Nanobody variants against the omega subunit of bacterial RNA polymerase

A protein surface that mixes hydrophobic and charged side chains poses a chemical problem: a binder has to cover the greasy parts without cutting polar groups off from water or a partner. The target here, the omega subunit of bacterial DNA-directed RNA polymerase, presented such a surface, built largely from helices. Every structure described below, and every gain, loss or tie, was a computational estimate rather than a measurement.

The target sequence: MARITVEDCLARIGDDNRFALVHLAVERIRQHRNGEPFLVEGKNKEIVMTLREIAAGKVSFDNIFDLPEQRRAQQEAEAAAATETEPENGEEAA

The starting nanobody, 124 residues long: EVQLLESGGGEVQPGGSLRLSCAASGFTISSYLVSWYRQAPGKQREWVSTIDEGGLTIMAESVKGRFTISRDNAKNTLYLQMSSLRAEDTAVYYCATRKSTYEGGRLIVGKPYWGQGTLVTVKP

Predicted starting complex, target first:
Amino acid sequence: MARITVEDCLARIGDDNRFALVHLAVERIRQHRNGEPFLVEGKNKEIVMTLREIAAGKVSFDNIFDLPEQRRAQQEAEAAAATETEPENGEEAA
Amino acid sequence: EVQLLESGGGEVQPGGSLRLSCAASGFTISSYLVSWYRQAPGKQREWVSTIDEGGLTIMAESVKGRFTISRDNAKNTLYLQMSSLRAEDTAVYYCATRKSTYEGGRLIVGKPYWGQGTLVTVKP
């Protein structure tokens, strides 16, 4: 089971990255432990859920550090929309 | 001159315990992601556990609850505390580290440094 999930990851990120996969997984697990949501559904253990995110292409070496920023930006946009009942000026300056 | 030297392996009965050590030189162990791997005869080397720079730990599911990774920064040494050992844990255990960098928004992971390994044998 876990070996098959690793092979699915390597099919996406390349066999050259077999040992580098651990570094990607650790960084994503750090994000999850700090509150980032899983981008795949299921009730697997933490490491398996993370490997599934990588295998599905939702987490990669290229986007790993963008994911928290994208979520935070989305949450801020949603919060700003929710408080739009008193639109004066100025907020775009920030 | 990054060097890693494992010790503490040996023979143990099923259900027994061992503590492996990995003495590091040429770098500061708390500044790198460091890992334990193992290789059983005839099998590929497999990941066991990792501790990162900030002390976050993760374990392979096959050893979760039985093994604990830790480090002693004053001694520049990585540890693997193994308990409830089983025959399938028989392997040469390696510690490893690799440098990673952040370039242009991308995680770049360098080549690994490996120790020589220490043999753990769990008697049938």

Numbering runs sequentially along each chain, not by an antibody scheme. At the start, the binder's CDR1 and CDR2 lay along the target helix bearing H23, V26, I29, R30 and R33. CDR3 reached from target F19 across to F61 and F65, while framework residues Y37, W47 and W114 added aromatic contacts. Each candidate was made from the baseline, the best design up to that point, and compared with it.

The binder with R106H roughly matched the baseline in predicted binding. In CDR3, R106 had rested against target F61 and D62 and formed a salt bridge with the aspartate. Histidine is shorter and mostly uncharged, but the variant could not be placed reliably, so the tie had no structural explanation. The baseline kept arginine.

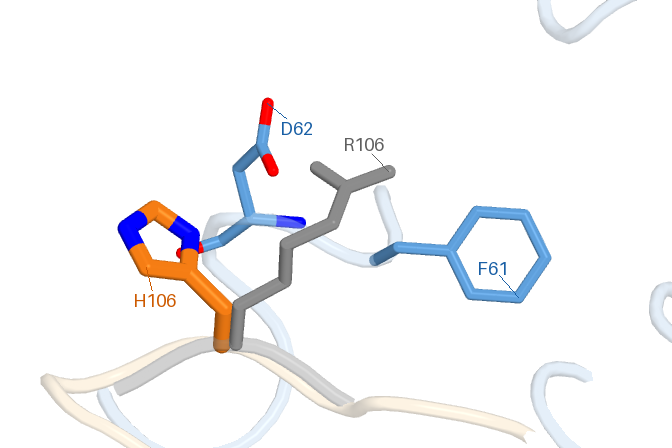
Binder mutation R106H beside target F61 and D62, with the old side chain in gray, the new one in orange and target residues in blue. Dashes in these pictures mark polar contacts in a single prediction; the text counts only contacts that most of the models share.

With R98S, predicted binding went up sharply. The CDR3 arginine had lain across target F19, A20 and H23, hydrogen bonding to the F19 backbone. Serine still touched F19 and made a hydrogen bond to H23. Elsewhere, binder Q44 gained a hydrogen bond to target R18, and binder P112 met F19. Removing a long, charged side chain probably let the surfaces settle together better. This candidate became the baseline.

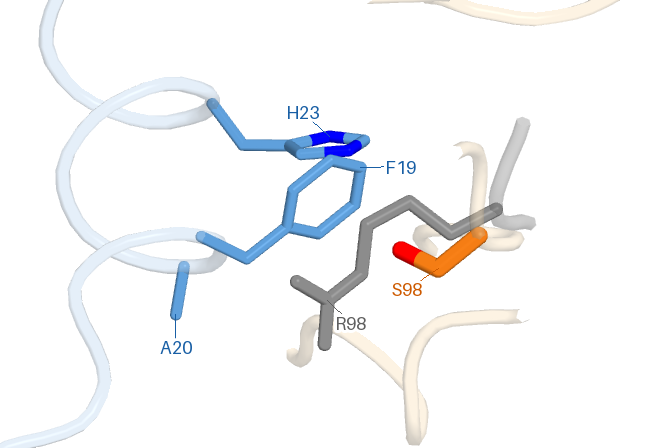
Binder mutation R98S with target F19, A20 and H23.

With S100T in place, modelled binding was about the same as the baseline's. Serine at this CDR3 position had only grazed target H23, whereas threonine, with its extra methyl group, packed against it. The added contact brought no clear benefit, and the mutation was not kept.

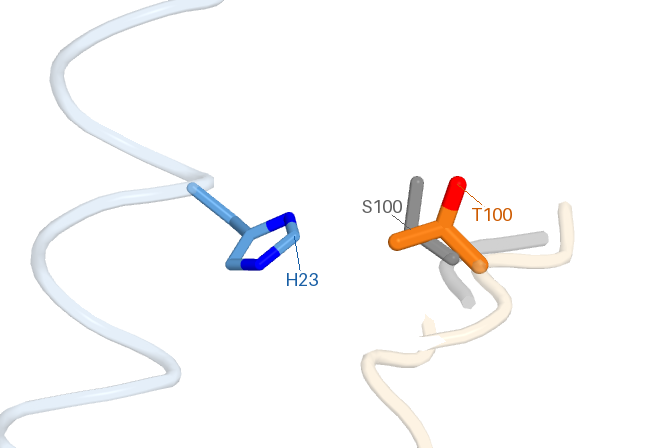
Binder mutation S100T next to target H23.

Judged against the baseline, L33D, S35A and D52P together greatly diminished predicted binding. Binder L33 had covered target H23 and V26, S35 had brushed target F19 and V22, and D52 had touched V26 while pairing with target R30. No dependable model of the new complex emerged. A charge in place of a packing leucine, or a proline constraining CDR2, could each have been costly, but their effects could not be separated. All three were dropped.

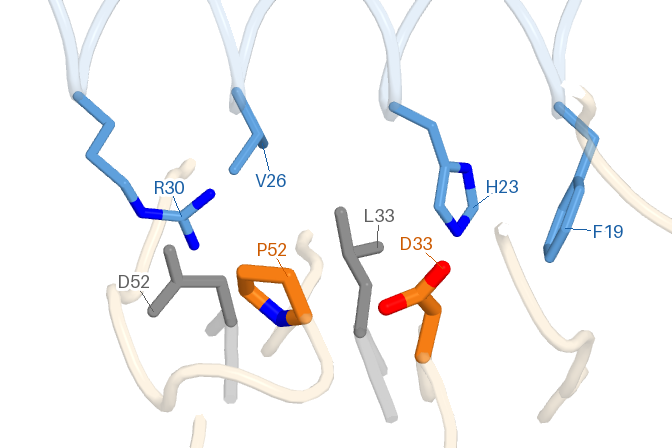
Binder mutations L33D and D52P with target F19, H23, V26 and R30.

Next came R106W, and computed affinity worsened. Tryptophan still lay against target F61 and D62 but could not form the salt bridge. That suggested some value in a positive charge beside D62, although the earlier tie with histidine meant that charge was unlikely to be the whole explanation. The bulky ring may also have fitted poorly. Arginine stayed.

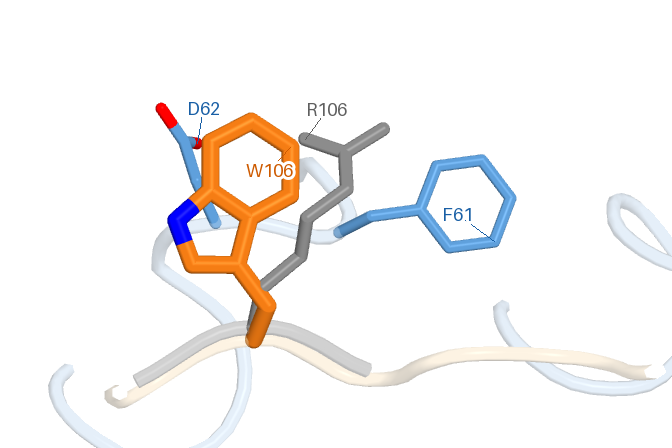
Binder mutation R106W with target F61 and D62.

Engineered into the baseline, G105Q loosened predicted binding. The CDR3 glycine had scarcely reached target F61 and D62, and glutamine found a new contact with target D66. However, binder R106 lost its packing against F61, and binder W47 lost target I47. The local gain appeared to come with a less favorable overall fit, and the mutation was set aside.

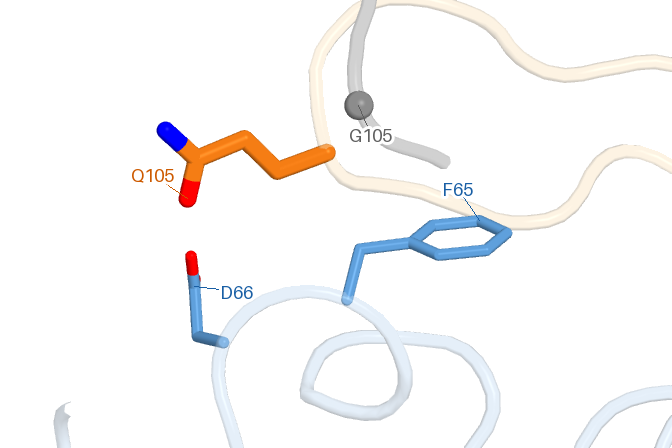
Binder mutation G105Q near target F65 and D66, with the old binder laid onto the new pose.

The binder with V109F was predicted to underperform the baseline by a wide margin. This CDR3 valine had nestled against target A20 and H23. The variant's position on the target was uncertain, but a reasonable inference was that a phenyl ring needed more room than the helix surface allowed. Valine was retained.

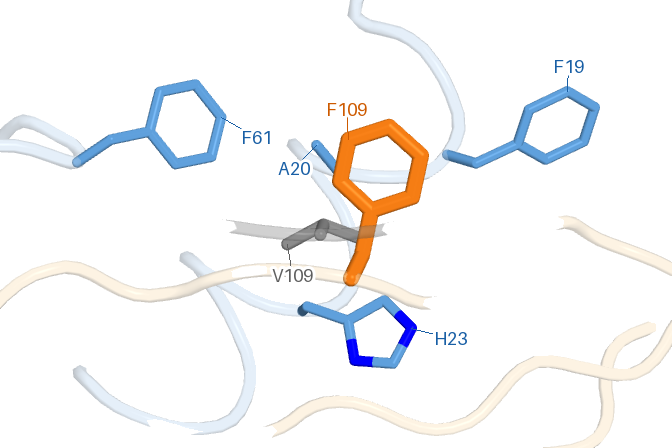
Binder mutation V109F with target F19, A20, H23 and F61.

For L33W, I58K and S98Q together, predicted binding went down steeply. Binder L33 had contacted target H23 and V26, I58 had covered target V26 and I29, and S98 had touched target F19 and hydrogen bonded to H23. The mutations enlarged two closely fitted side chains and put a charge on a hydrophobic patch. Without a trustworthy structure, this candidate alone could not show which mattered most. It was discarded.

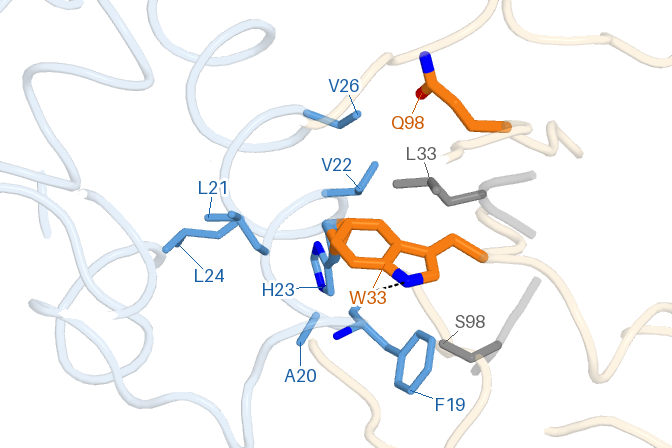
Binder mutations L33W and S98Q along the target stretch that includes F19, H23 and V26.

With only I58K in place, expected binding was far weaker than the baseline's. Again the complex could not be modelled with confidence. Target V26 and I29 suited the CDR2 isoleucine but offered nothing to compensate a lysine's charge, which likely explained the loss. This mutation was enough by itself to cause a large drop, though that did not clear its two earlier companions. Isoleucine stayed.

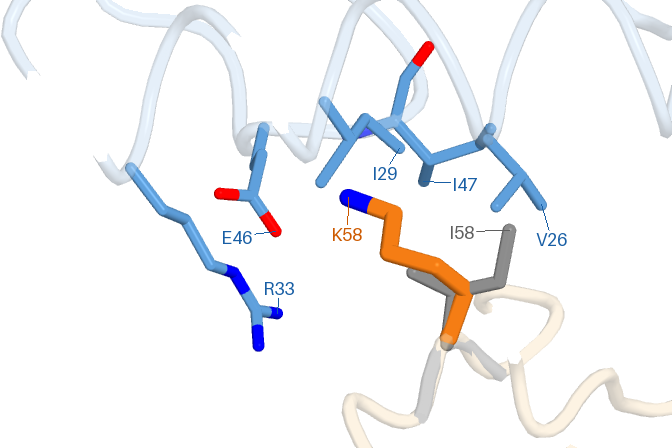
Binder mutation I58K near target V26, I29 and R33, with the variant laid onto the earlier design's pose.

Compared with the baseline, D52S, T57N and T97Q together improved predicted binding. The contacts did not make the reason obvious. Binder S52 gave up the aspartate's salt bridge and only skimmed target V26 and R30, while N57 and Q97 lost the threonines' faint contacts with target R33 and F19, respectively. Elsewhere, binder Q44 packed against target R18, binder S98 and L107 closed on target H23, and S98 left F19. The benefit may therefore have been indirect. All three mutations entered the baseline.

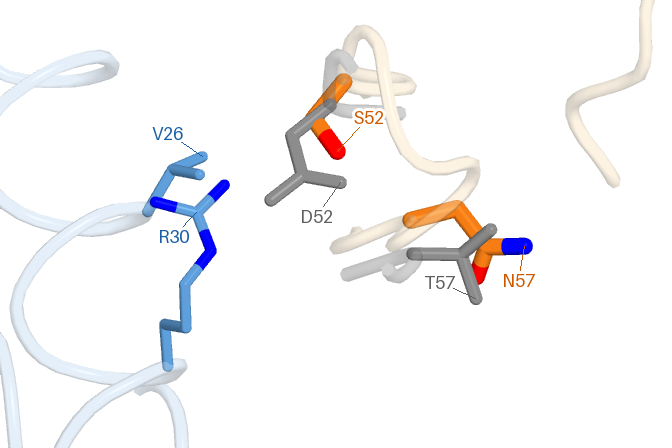
Binder mutations D52S and T57N with target V26 and R30.

The next candidate combined L56E, S100K and G105N, and its computed affinity worsened. Each new side chain found a partner: E56 a salt bridge with target R30, K100 one with target E27, and N105 a hydrogen bond with target D66. In exchange, the binder lost L56's packing against target I29 and R33 and S100's hydrogen bond to target H23. Like charges also came close, binder K100 to R30 and binder E53 to E27. The new polar pairs apparently did not repay these costs, and none was kept.

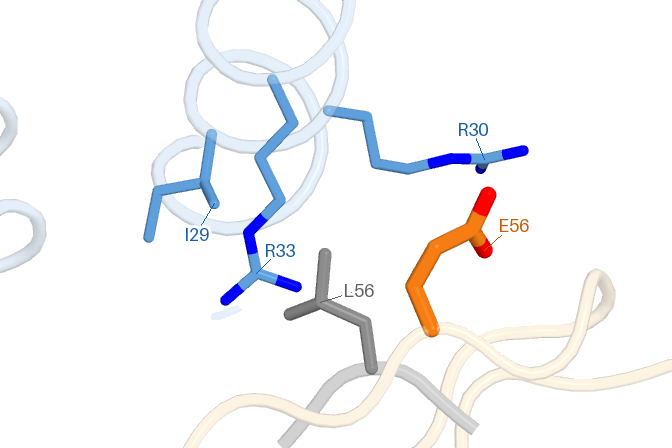
Binder mutation L56E with target I29, R30 and R33.

Introduced into the baseline, the reversion Q97T greatly loosened predicted binding. Glutamine had made no lasting target contact, and threonine only brushed target F19. Yet binder S98 lost its hydrogen bond to target H23, and binder Q44 lost its packing against target R18. This isolated Q97 as important in this background, perhaps because it supported the shape of CDR3 from the loop's base. Glutamine remained.

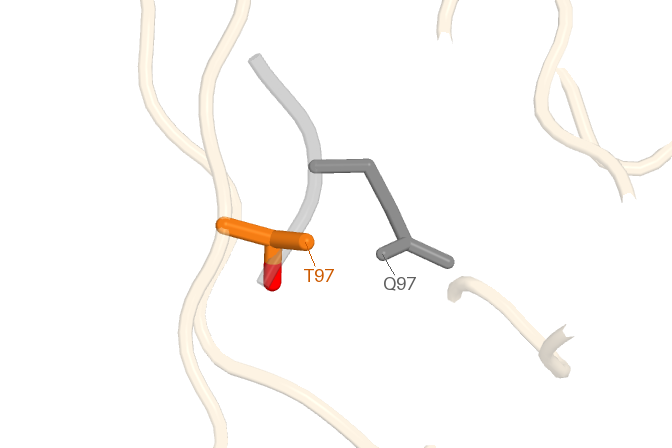
Binder mutation Q97T, with no target residue close enough to be drawn.

The binder with Y102R was predicted to outbind the baseline. Both side chains lay against target F65, so the visible differences were elsewhere in CDR3. Binder G105 gained backbone-to-backbone hydrogen bonds with target I64 and F65, and binder V109 reached target F61, although binder P112 left target F19. Arginine may have let the loop align better with the target backbone, and its charge plausibly suited this acidic region. Y102R was carried forward.

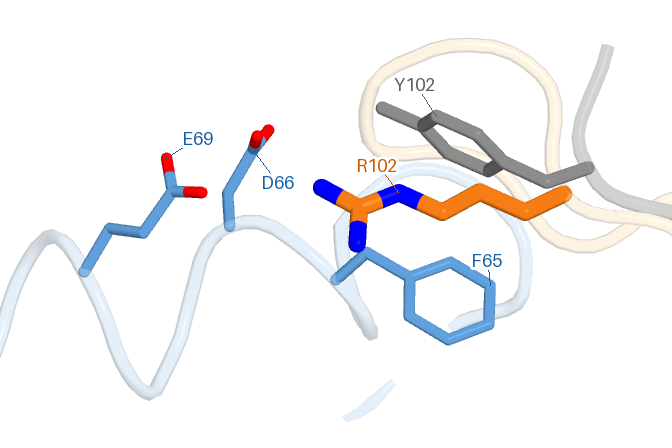
Binder mutation Y102R with target F65, D66 and E69.

With I58V, predicted binding stayed about level. Valine, one carbon smaller, made only light contact with target V26 and I29, where isoleucine had packed against V26. The salt bridge from binder E53 to target R30 also disappeared. Taken with I58K, this suggested that hydrophobic character mattered more here than exact size. The baseline was unchanged.

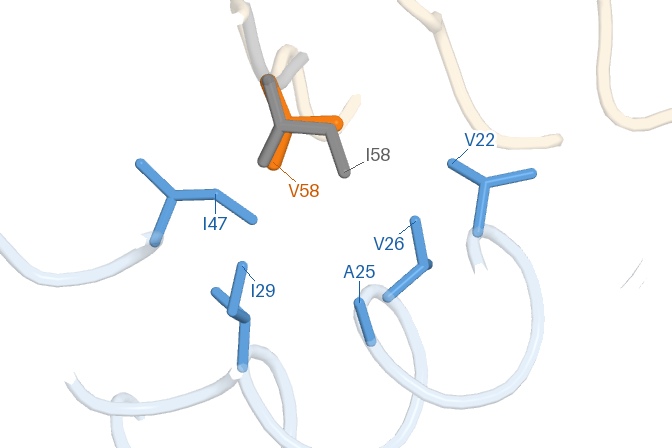
Binder mutation I58V among target V22, A25, V26, I29 and I47.

With S52Q, E53F and G105W in place, modelled binding was far weaker than the baseline's. Binder S52 and E53 had held target R30 through a hydrogen bond and a salt bridge, and binder G105 had bonded to the backbone of target I64 and F65. Phenylalanine removed a charge partner for R30, and the other two mutations added bulk. The new arrangement was too uncertain to assign blame, and the candidate was dropped.

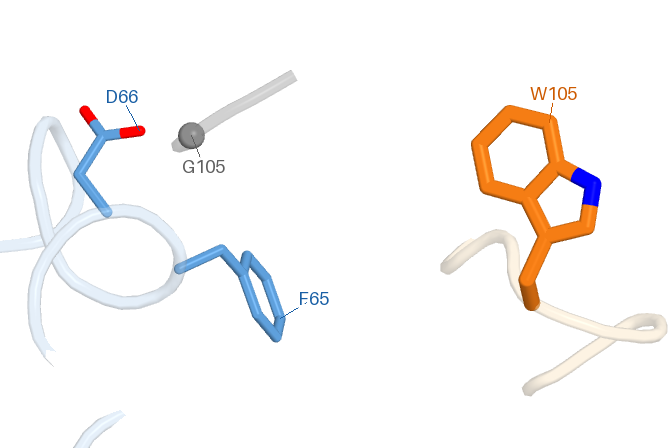
Binder mutation G105W near target F65 and D66, with the variant laid onto the earlier design's pose.

Judged against the baseline, S35Y, L107V and V109L sharply diminished predicted binding. Binder L107 had been wedged among target H23, L24, F61 and F65, with a backbone hydrogen bond to F61. Binder V109 had met target A20, H23 and F61, while S35 had just reached target V22. No reliable placement was obtained. Exchanging leucine and valine alters reach and branching, which could have spoiled a close fit, but the large tyrosine could equally have been responsible. None was retained.

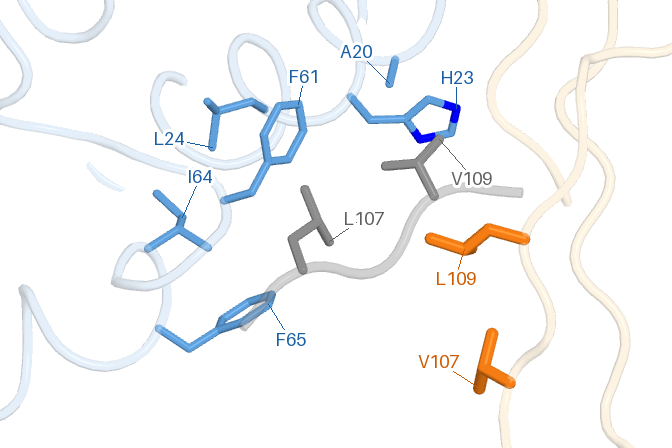
Binder mutations L107V and V109L near target A20, H23, L24, F61 and F65, with the variant laid onto the earlier design's pose.

Then came G104M, and computed affinity was maintained. Glycine had grazed target F65, and methionine found no stable partner. Binder G105 lost its backbone hydrogen bonds and binder V109 lost target F61, while binder P112 regained target F19. The tie cautioned against treating those hydrogen bonds as indispensable. The baseline kept glycine.

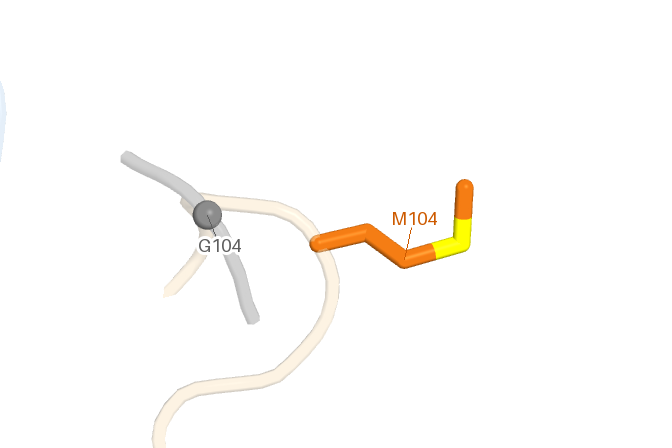
Binder mutation G104M, with no target residue near enough to appear.

Built into the baseline, G105I preserved predicted binding. Isoleucine kept the backbone hydrogen bond to target F65, lost the one to target I64, and added packing against F65 and D66, apparently an even trade. Position 105 could therefore accept a side chain, although glutamine had fared worse in an earlier background. The mutation was not adopted.

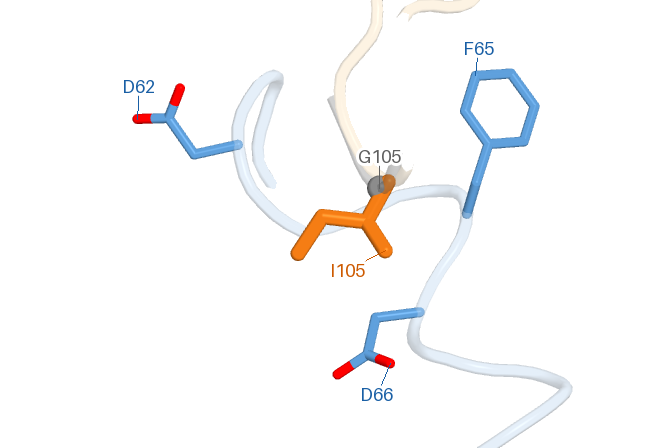
Binder mutation G105I with target D62, F65 and D66.

The binder with G104W, G105K and V109F fell far short of the baseline in predicted binding. W104, like glycine, hardly touched target F65. K105 formed a salt bridge with target D66 but lacked the glycine's backbone hydrogen bonds. F109 kept target A20 while losing H23 and F61, and binder W47 lost target I47. V109F was the leading suspect, having been damaging alone, though the others may have contributed. The baseline stood.

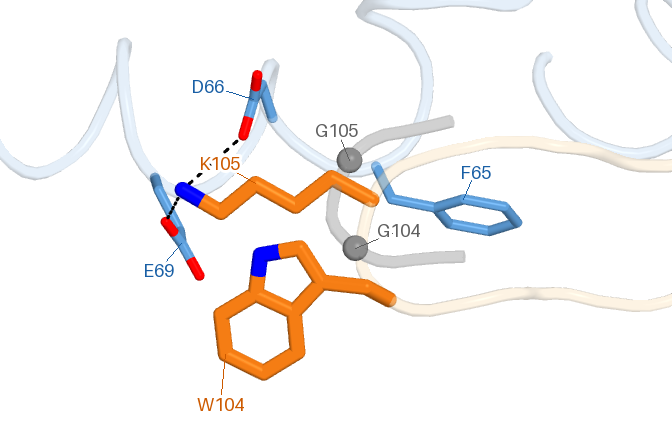
Binder mutations G105K and G104W with target F65, D66 and E69.

The best design overall carried D52S, T57N, T97Q, R98S and Y102R. It was predicted to bind far better than the start, and its interface was modelled with confidence.

Its sequence: EVQLLESGGGEVQPGGSLRLSCAASGFTISSYLVSWYRQAPGKQREWVSTISEGGLNIMAESVKGRFTISRDNAKNTLYLQMSSLRAEDTAVYYCAQSKSTREGGRLIVGKPYWGQGTLVTVKP

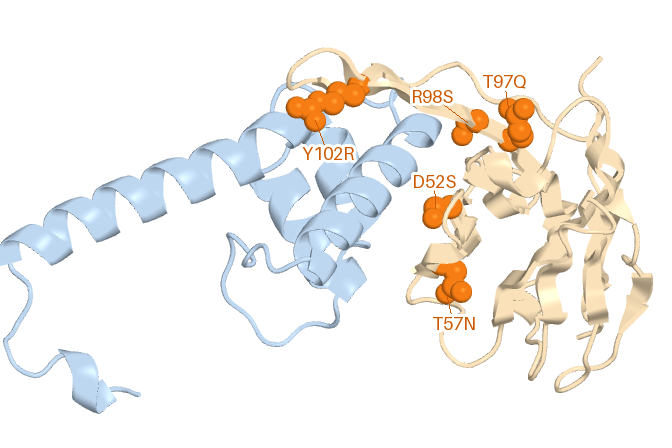
The whole final complex, with the target in pale blue, the binder in pale orange and side chains that differ from the start as orange spheres.

The predictions favored a binder with closely fitted aliphatic side chains at the center of the interface. Binder L33, L56 and I58 gathered around target V26, with valine also acceptable at 58, while binder L107 and V109 covered the patch formed by target A20, H23, L24, F61 and F65. Framework Y37, W47 and W114, which were never varied, covered target F19, V22 and I47. Beside target H23, small hydroxyl side chains suited binder positions 98 and 100. Glutamine at 97 and arginine at 102 were favored too, probably through their influence on CDR3. At the edges, binder S52 and E53 partnered target R30, and binder R106 partnered target D62.

The predictions argued against arginine at binder position 98, lysine at 58, phenylalanine at 109, threonine at 97, tryptophan at 106 and, in the background tested, glutamine at 105. More broadly, they favored preserving the hydrophobic fit and the contacts around target H23 over adding salt bridges at their expense.